Client: What surface of the target does this minibinder cover?

Consultant: A mostly helical patch, edged by loops, on an antirestriction protein from Aureimonas. It mixes aromatic and charged side chains.

Client: Here are the starting sequences.

Target: MTQAAALHHPRTALVVPDDRRLEFLPALFGPEGTWKGESAIYHVMRTLCADYRGAYWTFYELDGKPLYMGVQSDKVIPIGWPHNGYEGTASRDAACIIANLLVFSNLSFDDRTDRMAEVFHRLREFASEHREANTIFRAID

Binder: EQLREVHRFFRRLRRMAVEESPDAAVEFFRRNARRILRELSEEFRDMFREVYRRFRRYLAMLGFDVRRFRFFR

Predicted starting complex, target first:
């Protein structure tokens, strides 16, 4: 392995430790947007994944900034998004990334700040390096 | 950065459609979209079109008739 190869590898999101979990959602959605954002994630997950019954969320950060709510699971599941007609399969992790992107995008149009747009694009850039990037971008298109 | 300009444009459109009327938003879009696209670099023109597609779907979710926003199709 070389330094050049290391510079081209996808960056790894870090799991937010238990003692900082309470800070994560307000940092991601803003203190006033936390309930709306969290609810939107649950609703999009129920639509995207027919078998979704809830999850213990893993909170991910990158470069000291909140990145997304997900799960540490590569289990492949069927997904579907009726608004664009996409149907396919994805790992549970990728399905969560898709749900976060859809929520962040929708919230960005009603956000009085640049927060949700910036969060959306940080996750979009991260997702472009994901092994399931093609699935993710087709699902949110 | 130009990314923020794109999102601010669509946030303004959303406010106009909801708080004034769909006609006001369409008129604003027609008057300003060509100028904004001209000012954006090539990279951000593609981003503008991407955000536009998502914005149309977002408006549809809110119950708007998105056929009025058929600028690029």
């Amino acid at each position: 392995m070389t330094q050049a190869a290391a510079l081209h590898h996808p960056r790894t999101a870090l799991v937010v430790p238990d003692d900082r979990r309470l800070e994560f959602l307000p940092a991601l959605f803003g203190p006033e947007g936390t309930w709306k954002g969290e609810s939107a994630i649950y609703h999009v997950m129920r639509t995207l994944c027919a078998d979704y019954r809830g999850a213990y969320w893993t909170f991910y950060e990158l470069d000291g900034k909140p990145l997304y709510m997900g799960v540490q699971s590569d289990k492949v599941i069927p997904i579907g998004w009726p608004h664009n007609g996409y149907e396919g399969t994805a790992s549970r992790d990728a399905a969560c990334i898709i749900a976060n992107l859809l929520v962040f995008s929708n919230l960005s149009f009603d956000d009085r700040t640049d927060r949700m747009a910036e969060v959306f694009h940080r996750l979009r850039e991260f997702a472009s390096e994901h092994r399931e990037a093609n699935t993710i971008f087709r699902a949110i298109d | 950065e130009q990314l923020r300009e794109v999102h601010r444009f669509f946030r303004r459109l959303r406010r106009m459609a909801v708080e004034e009327s769909p006609d006001a938003a369409v008129e604003f879009f027609r008057r300003n979209a060509r100028r904004i696209l001209r000012e954006l670099s090539e990279e951000f023109r593609d981003m503008f079109r991407e955000v536009y597609r998502r914005f149309r779907r977002y408006l549809a979710m809110l119950g708007f008739d998105v056929r009025r926003f058929r600028f690029f199709r």

How do they meet?

Consultant: The binder's first and third helices flank target F109, with binder arginines reaching target D110, D114, E118 and D141. Every structure and binding effect here is inferred by computation, not observed. Each step makes swaps in the binder and is compared with the running best.

Client: What does F10L/R11K do?

Consultant: It is a large predicted loss, with no reliable pose. In the starting design, F10 rests on target F109, while R11 pairs with target D114 and hydrogen-bonds to the backbone of D111 and T113. Lysine keeps the charge but probably cannot reproduce that network, though the smaller leucine may also contribute.

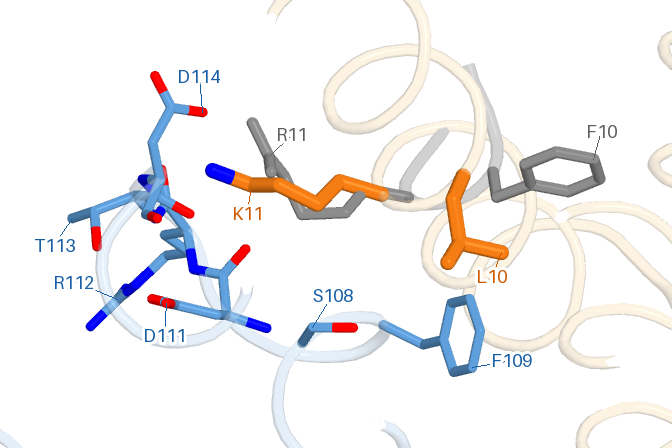
F10L/R11K overlaid on the earlier pose near target F109 and D114, with old side chains gray, new ones orange and target residues blue. Dashes in these pictures mark polar contacts in a single prediction; the text follows the consensus of the predictions, so the two can differ.

Client: And R4A/F55Q?

Consultant: It is predicted to bind far worse and cannot be placed with confidence. The swaps remove R4's salt bridge to target E118 and F55's ring against target F109. Either could be responsible.

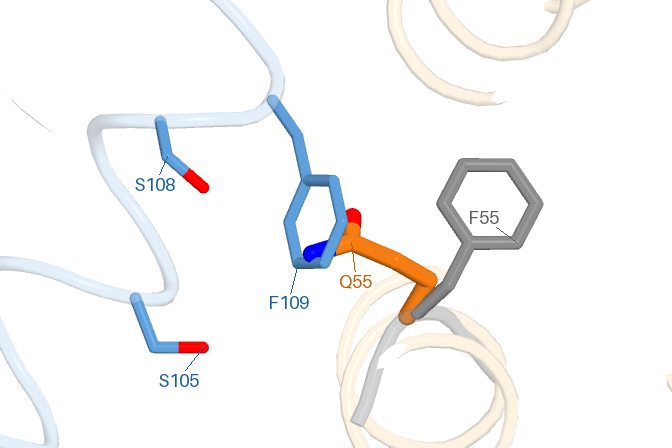
F55Q overlaid on the earlier pose near target S105, S108 and F109.

Client: How about R14A/F72Y?

Consultant: That is a poorer predicted binder. R14 lies against target F109 and forms a salt bridge with D110; alanine only grazes F109. Binder position 72, in a loop, has no lasting target contact either way, so the missing bridge is a plausible but unproven cause.

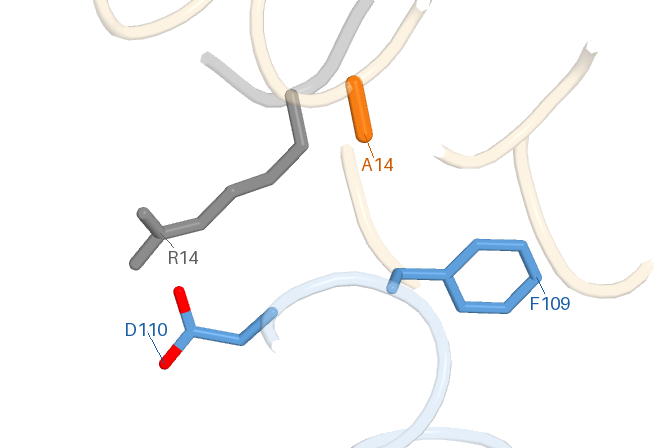
R14A beside target F109 and D110.

Client: What comes of V51I/F71S?

Consultant: A predicted gain, and it becomes the running best. Isoleucine keeps valine's contact with target F109, and its extra carbon may fill the space better. Binder M47 also reaches target R124. Position 71 makes no stable target contact, but an indirect effect is possible.

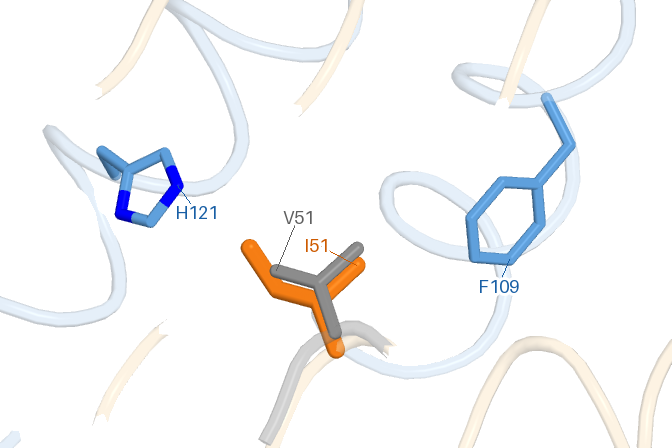
V51I with target F109 and H121.

Client: With those carried forward, what about R4K/R14N/M47F/R57Q?

Consultant: Predicted binding is about level, so the running best stays. K4 and N14 give up the arginines' salt bridges, and F47 keeps target R124 but loses H121. In exchange, N14 hydrogen-bonds to the backbone of target F109, and Q57 trades a bond to the backbone of target D141 for one to W81. These changes may cancel.

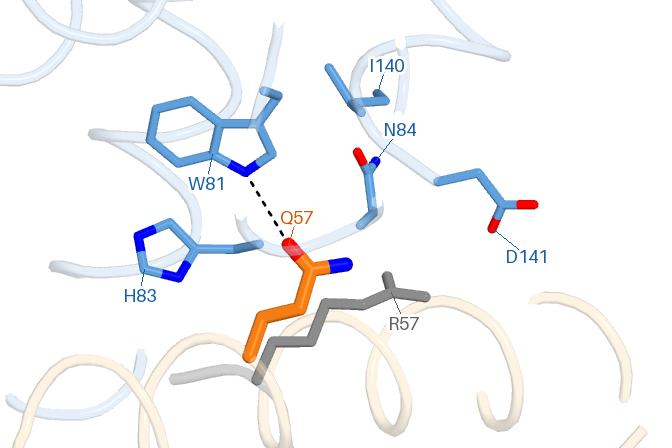
R57Q among target W81, H83, N84 and D141.

Client: And R14A/E50L?

Consultant: It is predicted to bind worse. Two salt bridges go: R14's to target D110 and E50's to target R124. A14 still touches target F109, but L50 only brushes target F120, R124 and I140, perhaps too little to compensate.

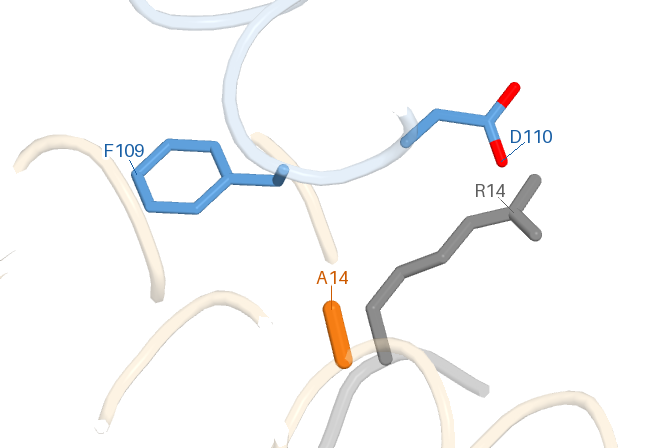
R14A next to target F109 and D110.

Client: What happens with L3I/R54E?

Consultant: A large predicted loss, with no dependable pose. L3 sits on target H121. R54 lies near the like-charged target R124, which might seem to invite an acid, but it also hydrogen-bonds to the backbone of target I140. Glutamate cannot donate that bond and may be repelled by target D141. L3I could share the blame.

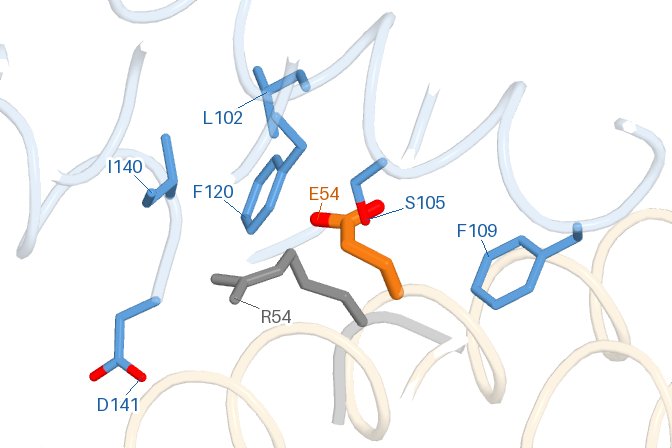
R54E near target F109, F120, I140 and D141.

Client: And L3W/E50L?

Consultant: This is a better predicted binder and the new running best. Where leucine touches only target H121, tryptophan spreads across A117, E118 and H121. L50 exchanges the salt bridge to target R124 for nonpolar contact with F137 and I140. Since E50L also appears in a predicted loss, the broad indole ring is the likelier driver, though it is not isolated.

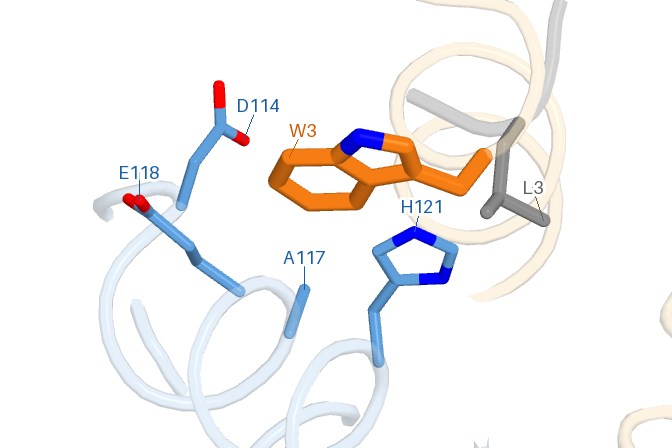
L3W against target A117, E118 and H121.

Client: Building on that, R4E/M47W/I51W/R53Y?

Consultant: Predicted binding is far worse, and no convincing pose emerges. R4E puts an acid where arginine pairs with target D114, and R53Y removes the bridge to target D141. The tryptophans may also crowd the spaces where M47 meets target H121 and R124, and I51 meets F109 and F120.

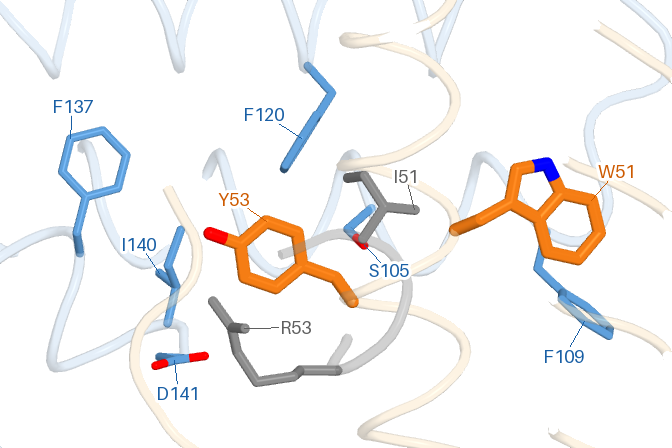
R53Y and I51W near target F109, F120 and D141.

Client: What about R30D/M47D/R54H/M61Q?

Consultant: The set is a predicted gain, and all four swaps join the running best. D47 stays on target H121 and turns methionine's packing against R124 into a salt bridge. H54 keeps hydrogen bonds to target S105 and the I140 backbone, drops the one to N106, and adds ring packing on F109 and F120. Position 30 is off the interface and 61 merely skims it, so D47 and H54 are the likelier contributors.

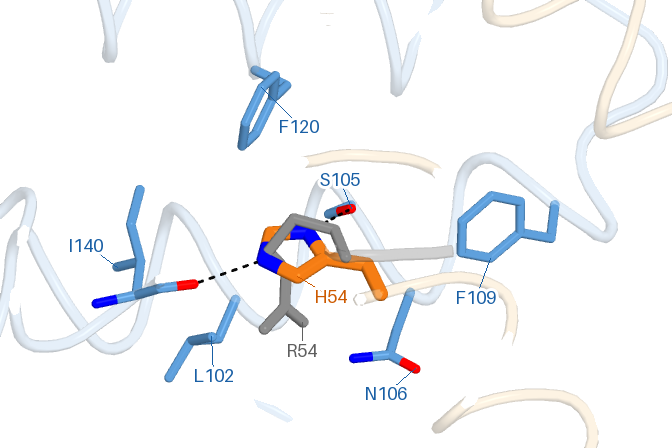
R54H among target S105, F109, F120 and I140.

Client: From there, W3V/H7N/H54I/F55E?

Consultant: It is a much poorer predicted binder, with no trustworthy placement. Rings vanish throughout: W3 and H7 from target A117 and H121, and H54 and F55 from target F109. Isoleucine cannot make H54's side-chain hydrogen bonds, and E55 would put a charge against a nonpolar face. The effects cannot be separated.

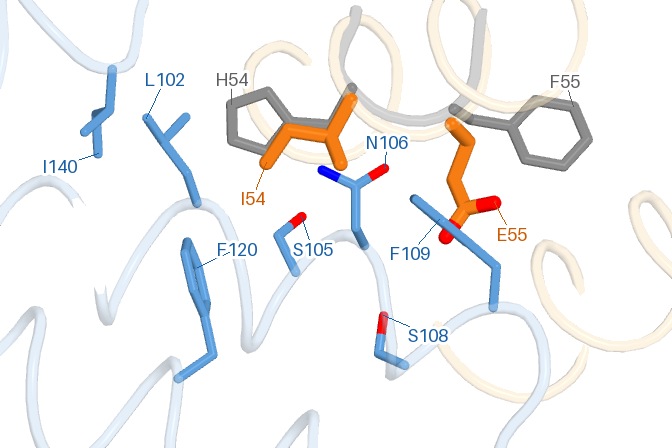
H54I and F55E overlaid on the earlier pose near target S105, F109 and F120.

Client: And R4Y/F10M/R11E/Q61N?

Consultant: A large predicted loss, and the binder adopts a different pose. Y4 and E11 now touch target L22, E11 pairs with target R21, N61 meets target R53, and M10 has no lasting partner. Losing both arginines that pair with target D114, one through a charge reversal, plausibly undoes the original fit.

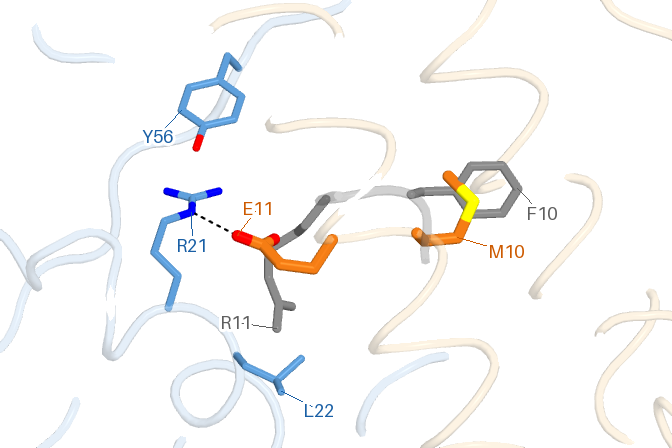
R11E and F10M near target R21, L22 and Y56, with the old binder overlaid on the new pose.

Client: How does R14A/R45Q fare?

Consultant: Predicted binding is essentially unchanged, and the running best stands. A14 again loses the bridge to target D110, while binder position 45 stays clear of the target. That bridge therefore looks dispensable here. The contacts don't explain why the earlier steps containing R14A differ.

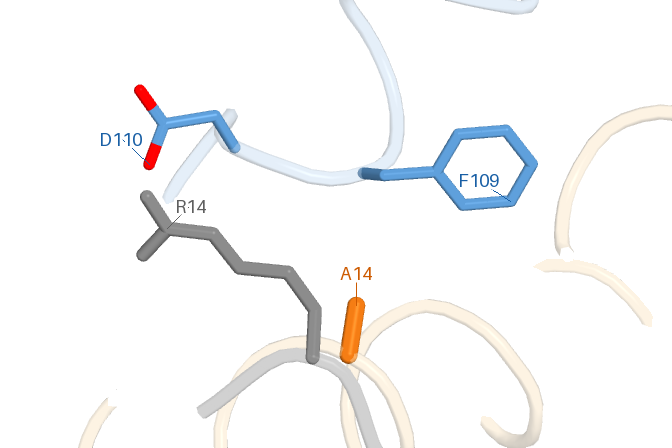
R14A alongside target F109 and D110.

Client: And F10M/R53L?

Consultant: That pair is predicted to bind worse. M10 still touches target F109, but a flexible chain may fit less snugly than a ring. L53 stays against target D141 without the charge for a salt bridge. Binder I51 also loses contact with target F120.

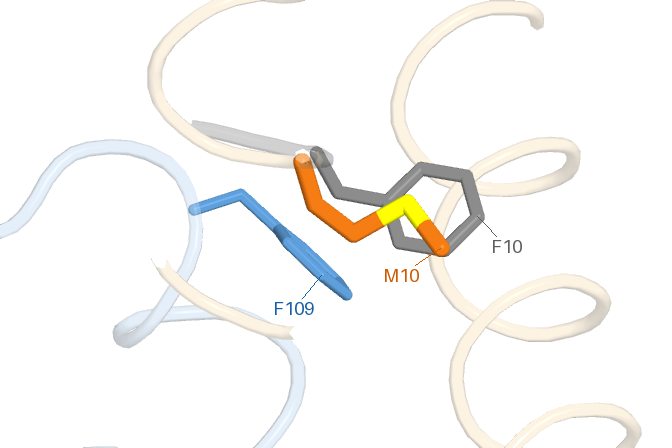
F10M against target F109.

Client: What of R11E/R14G/R53E/F55R?

Consultant: It brings a large predicted loss and no credible pose. Acids replace the arginines paired with target D114 and D141, inviting repulsion. R55 puts charge where a ring meets target F109, and G14 drops the D110 bridge and may loosen the binder's helix.

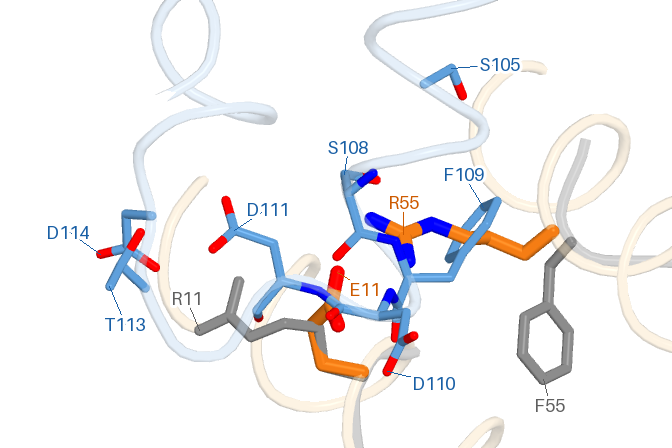
R11E and F55R overlaid on the earlier pose near target F109 and D114.

Client: And R8L/L50N?

Consultant: The result is a poorer predicted binder. L8 loses arginine's bridge to target D114. N50 replaces packing on target I140 and D141 with hydrogen bonds to R124 and the I140 backbone, and binder H54 slips off target F120. The new bonds apparently fail to repay those losses.

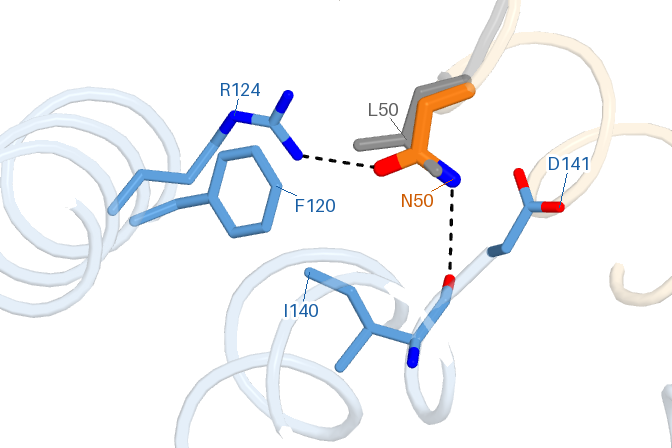
L50N among target F120, R124, I140 and D141.

Client: What does R12E/M16I do?

Consultant: It makes no real predicted difference and is not kept. Both positions lie on the binder's first helix without a regular target partner, before or after, which probably explains why even a charge reversal is tolerated.

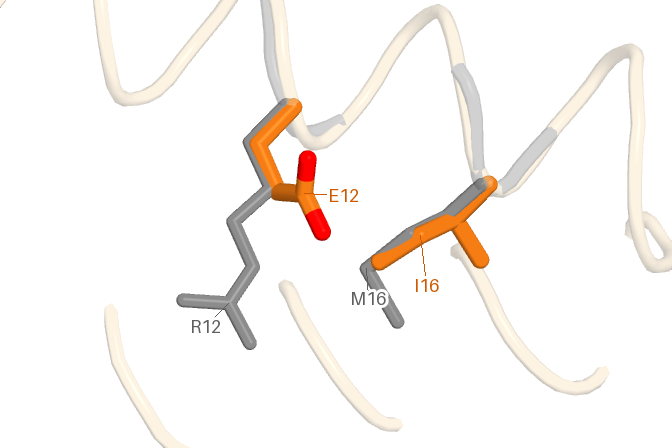
R12E and M16I, with no target residue close enough to draw.

Client: And R4Q/F10M?

Consultant: A predicted loss. Neutral Q4 only grazes target D114, whereas arginine bridges both D114 and E118. M10 stays on target F109, but binder I51 and H54 lose target F120. Every step replacing F10 is predicted to bind worse, although none changes it alone.

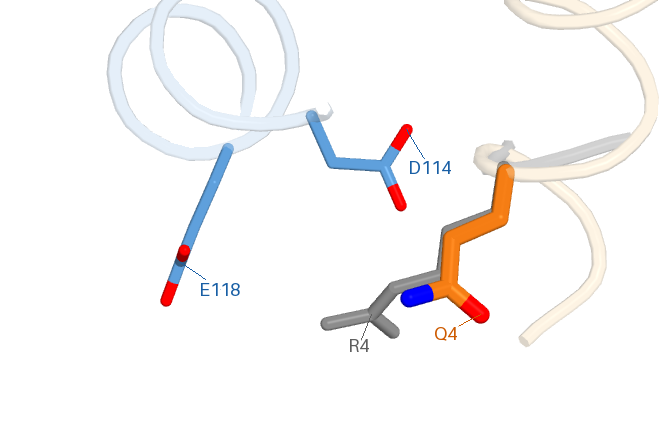
R4Q near target D114 and E118.

Client: How about D47E/L50Y/I51F/Y58F?

Consultant: It is predicted to bind far worse. E47 hydrogen-bonds to target H121 but loses the bridge to R124. Y50 lies on target F120 and I140, and F51 keeps F109 and F120, yet binder F10 and F58 both come off target F109. The bulkier rings may be prying the surfaces apart.

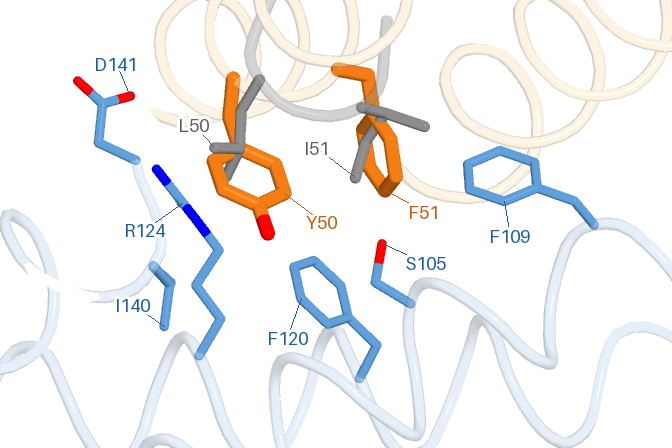
L50Y and I51F near target F109, F120 and I140.

Client: Which design is best overall?

Consultant: The one carrying L3W/R30D/M47D/E50L/V51I/R54H/M61Q/F71S. It is a far better predicted binder than the start, with a confidently modelled interface.

Its sequence: EQWREVHRFFRRLRRMAVEESPDAAVEFFDRNARRILRELSEEFRDDFRLIYRHFRRYLAQLGFDVRRFRSFR

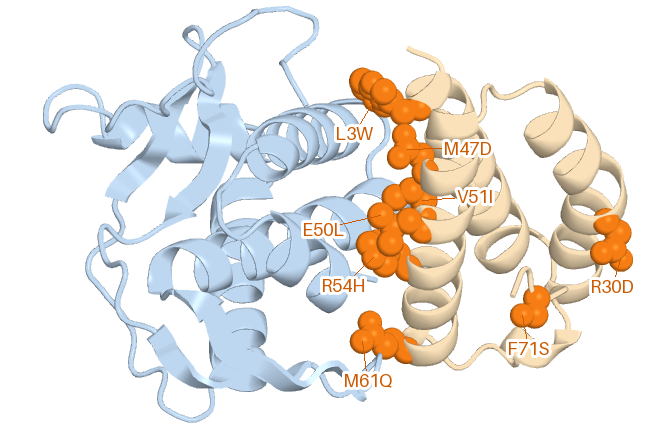
The final complex, with the target pale blue, the binder pale orange and side chains differing from the start as orange spheres.

Client: So what does this target want from a binder?

Consultant: The predictions favor enclosing target F109 with aromatic side chains at binder positions 10, 55 and 58 and a medium-sized nonpolar one at 51. They favor broad tryptophan at 3 and histidine at 7 over target A117 and H121, leucine at 50 against I140, and histidine at 54, which combines packing with hydrogen bonds.

Around that core, they favor matched charges: binder arginines at 4, 8 and 11 for target D114 and E118, arginine at 53 for D141, and aspartate at 47 for R124. Binder R14 appears more negotiable.

The swaps come in groups, so these preferences are inferences. They argue against acids facing the target's acids, against removing or charging the rings around target F109, and against oversized side chains at binder position 51.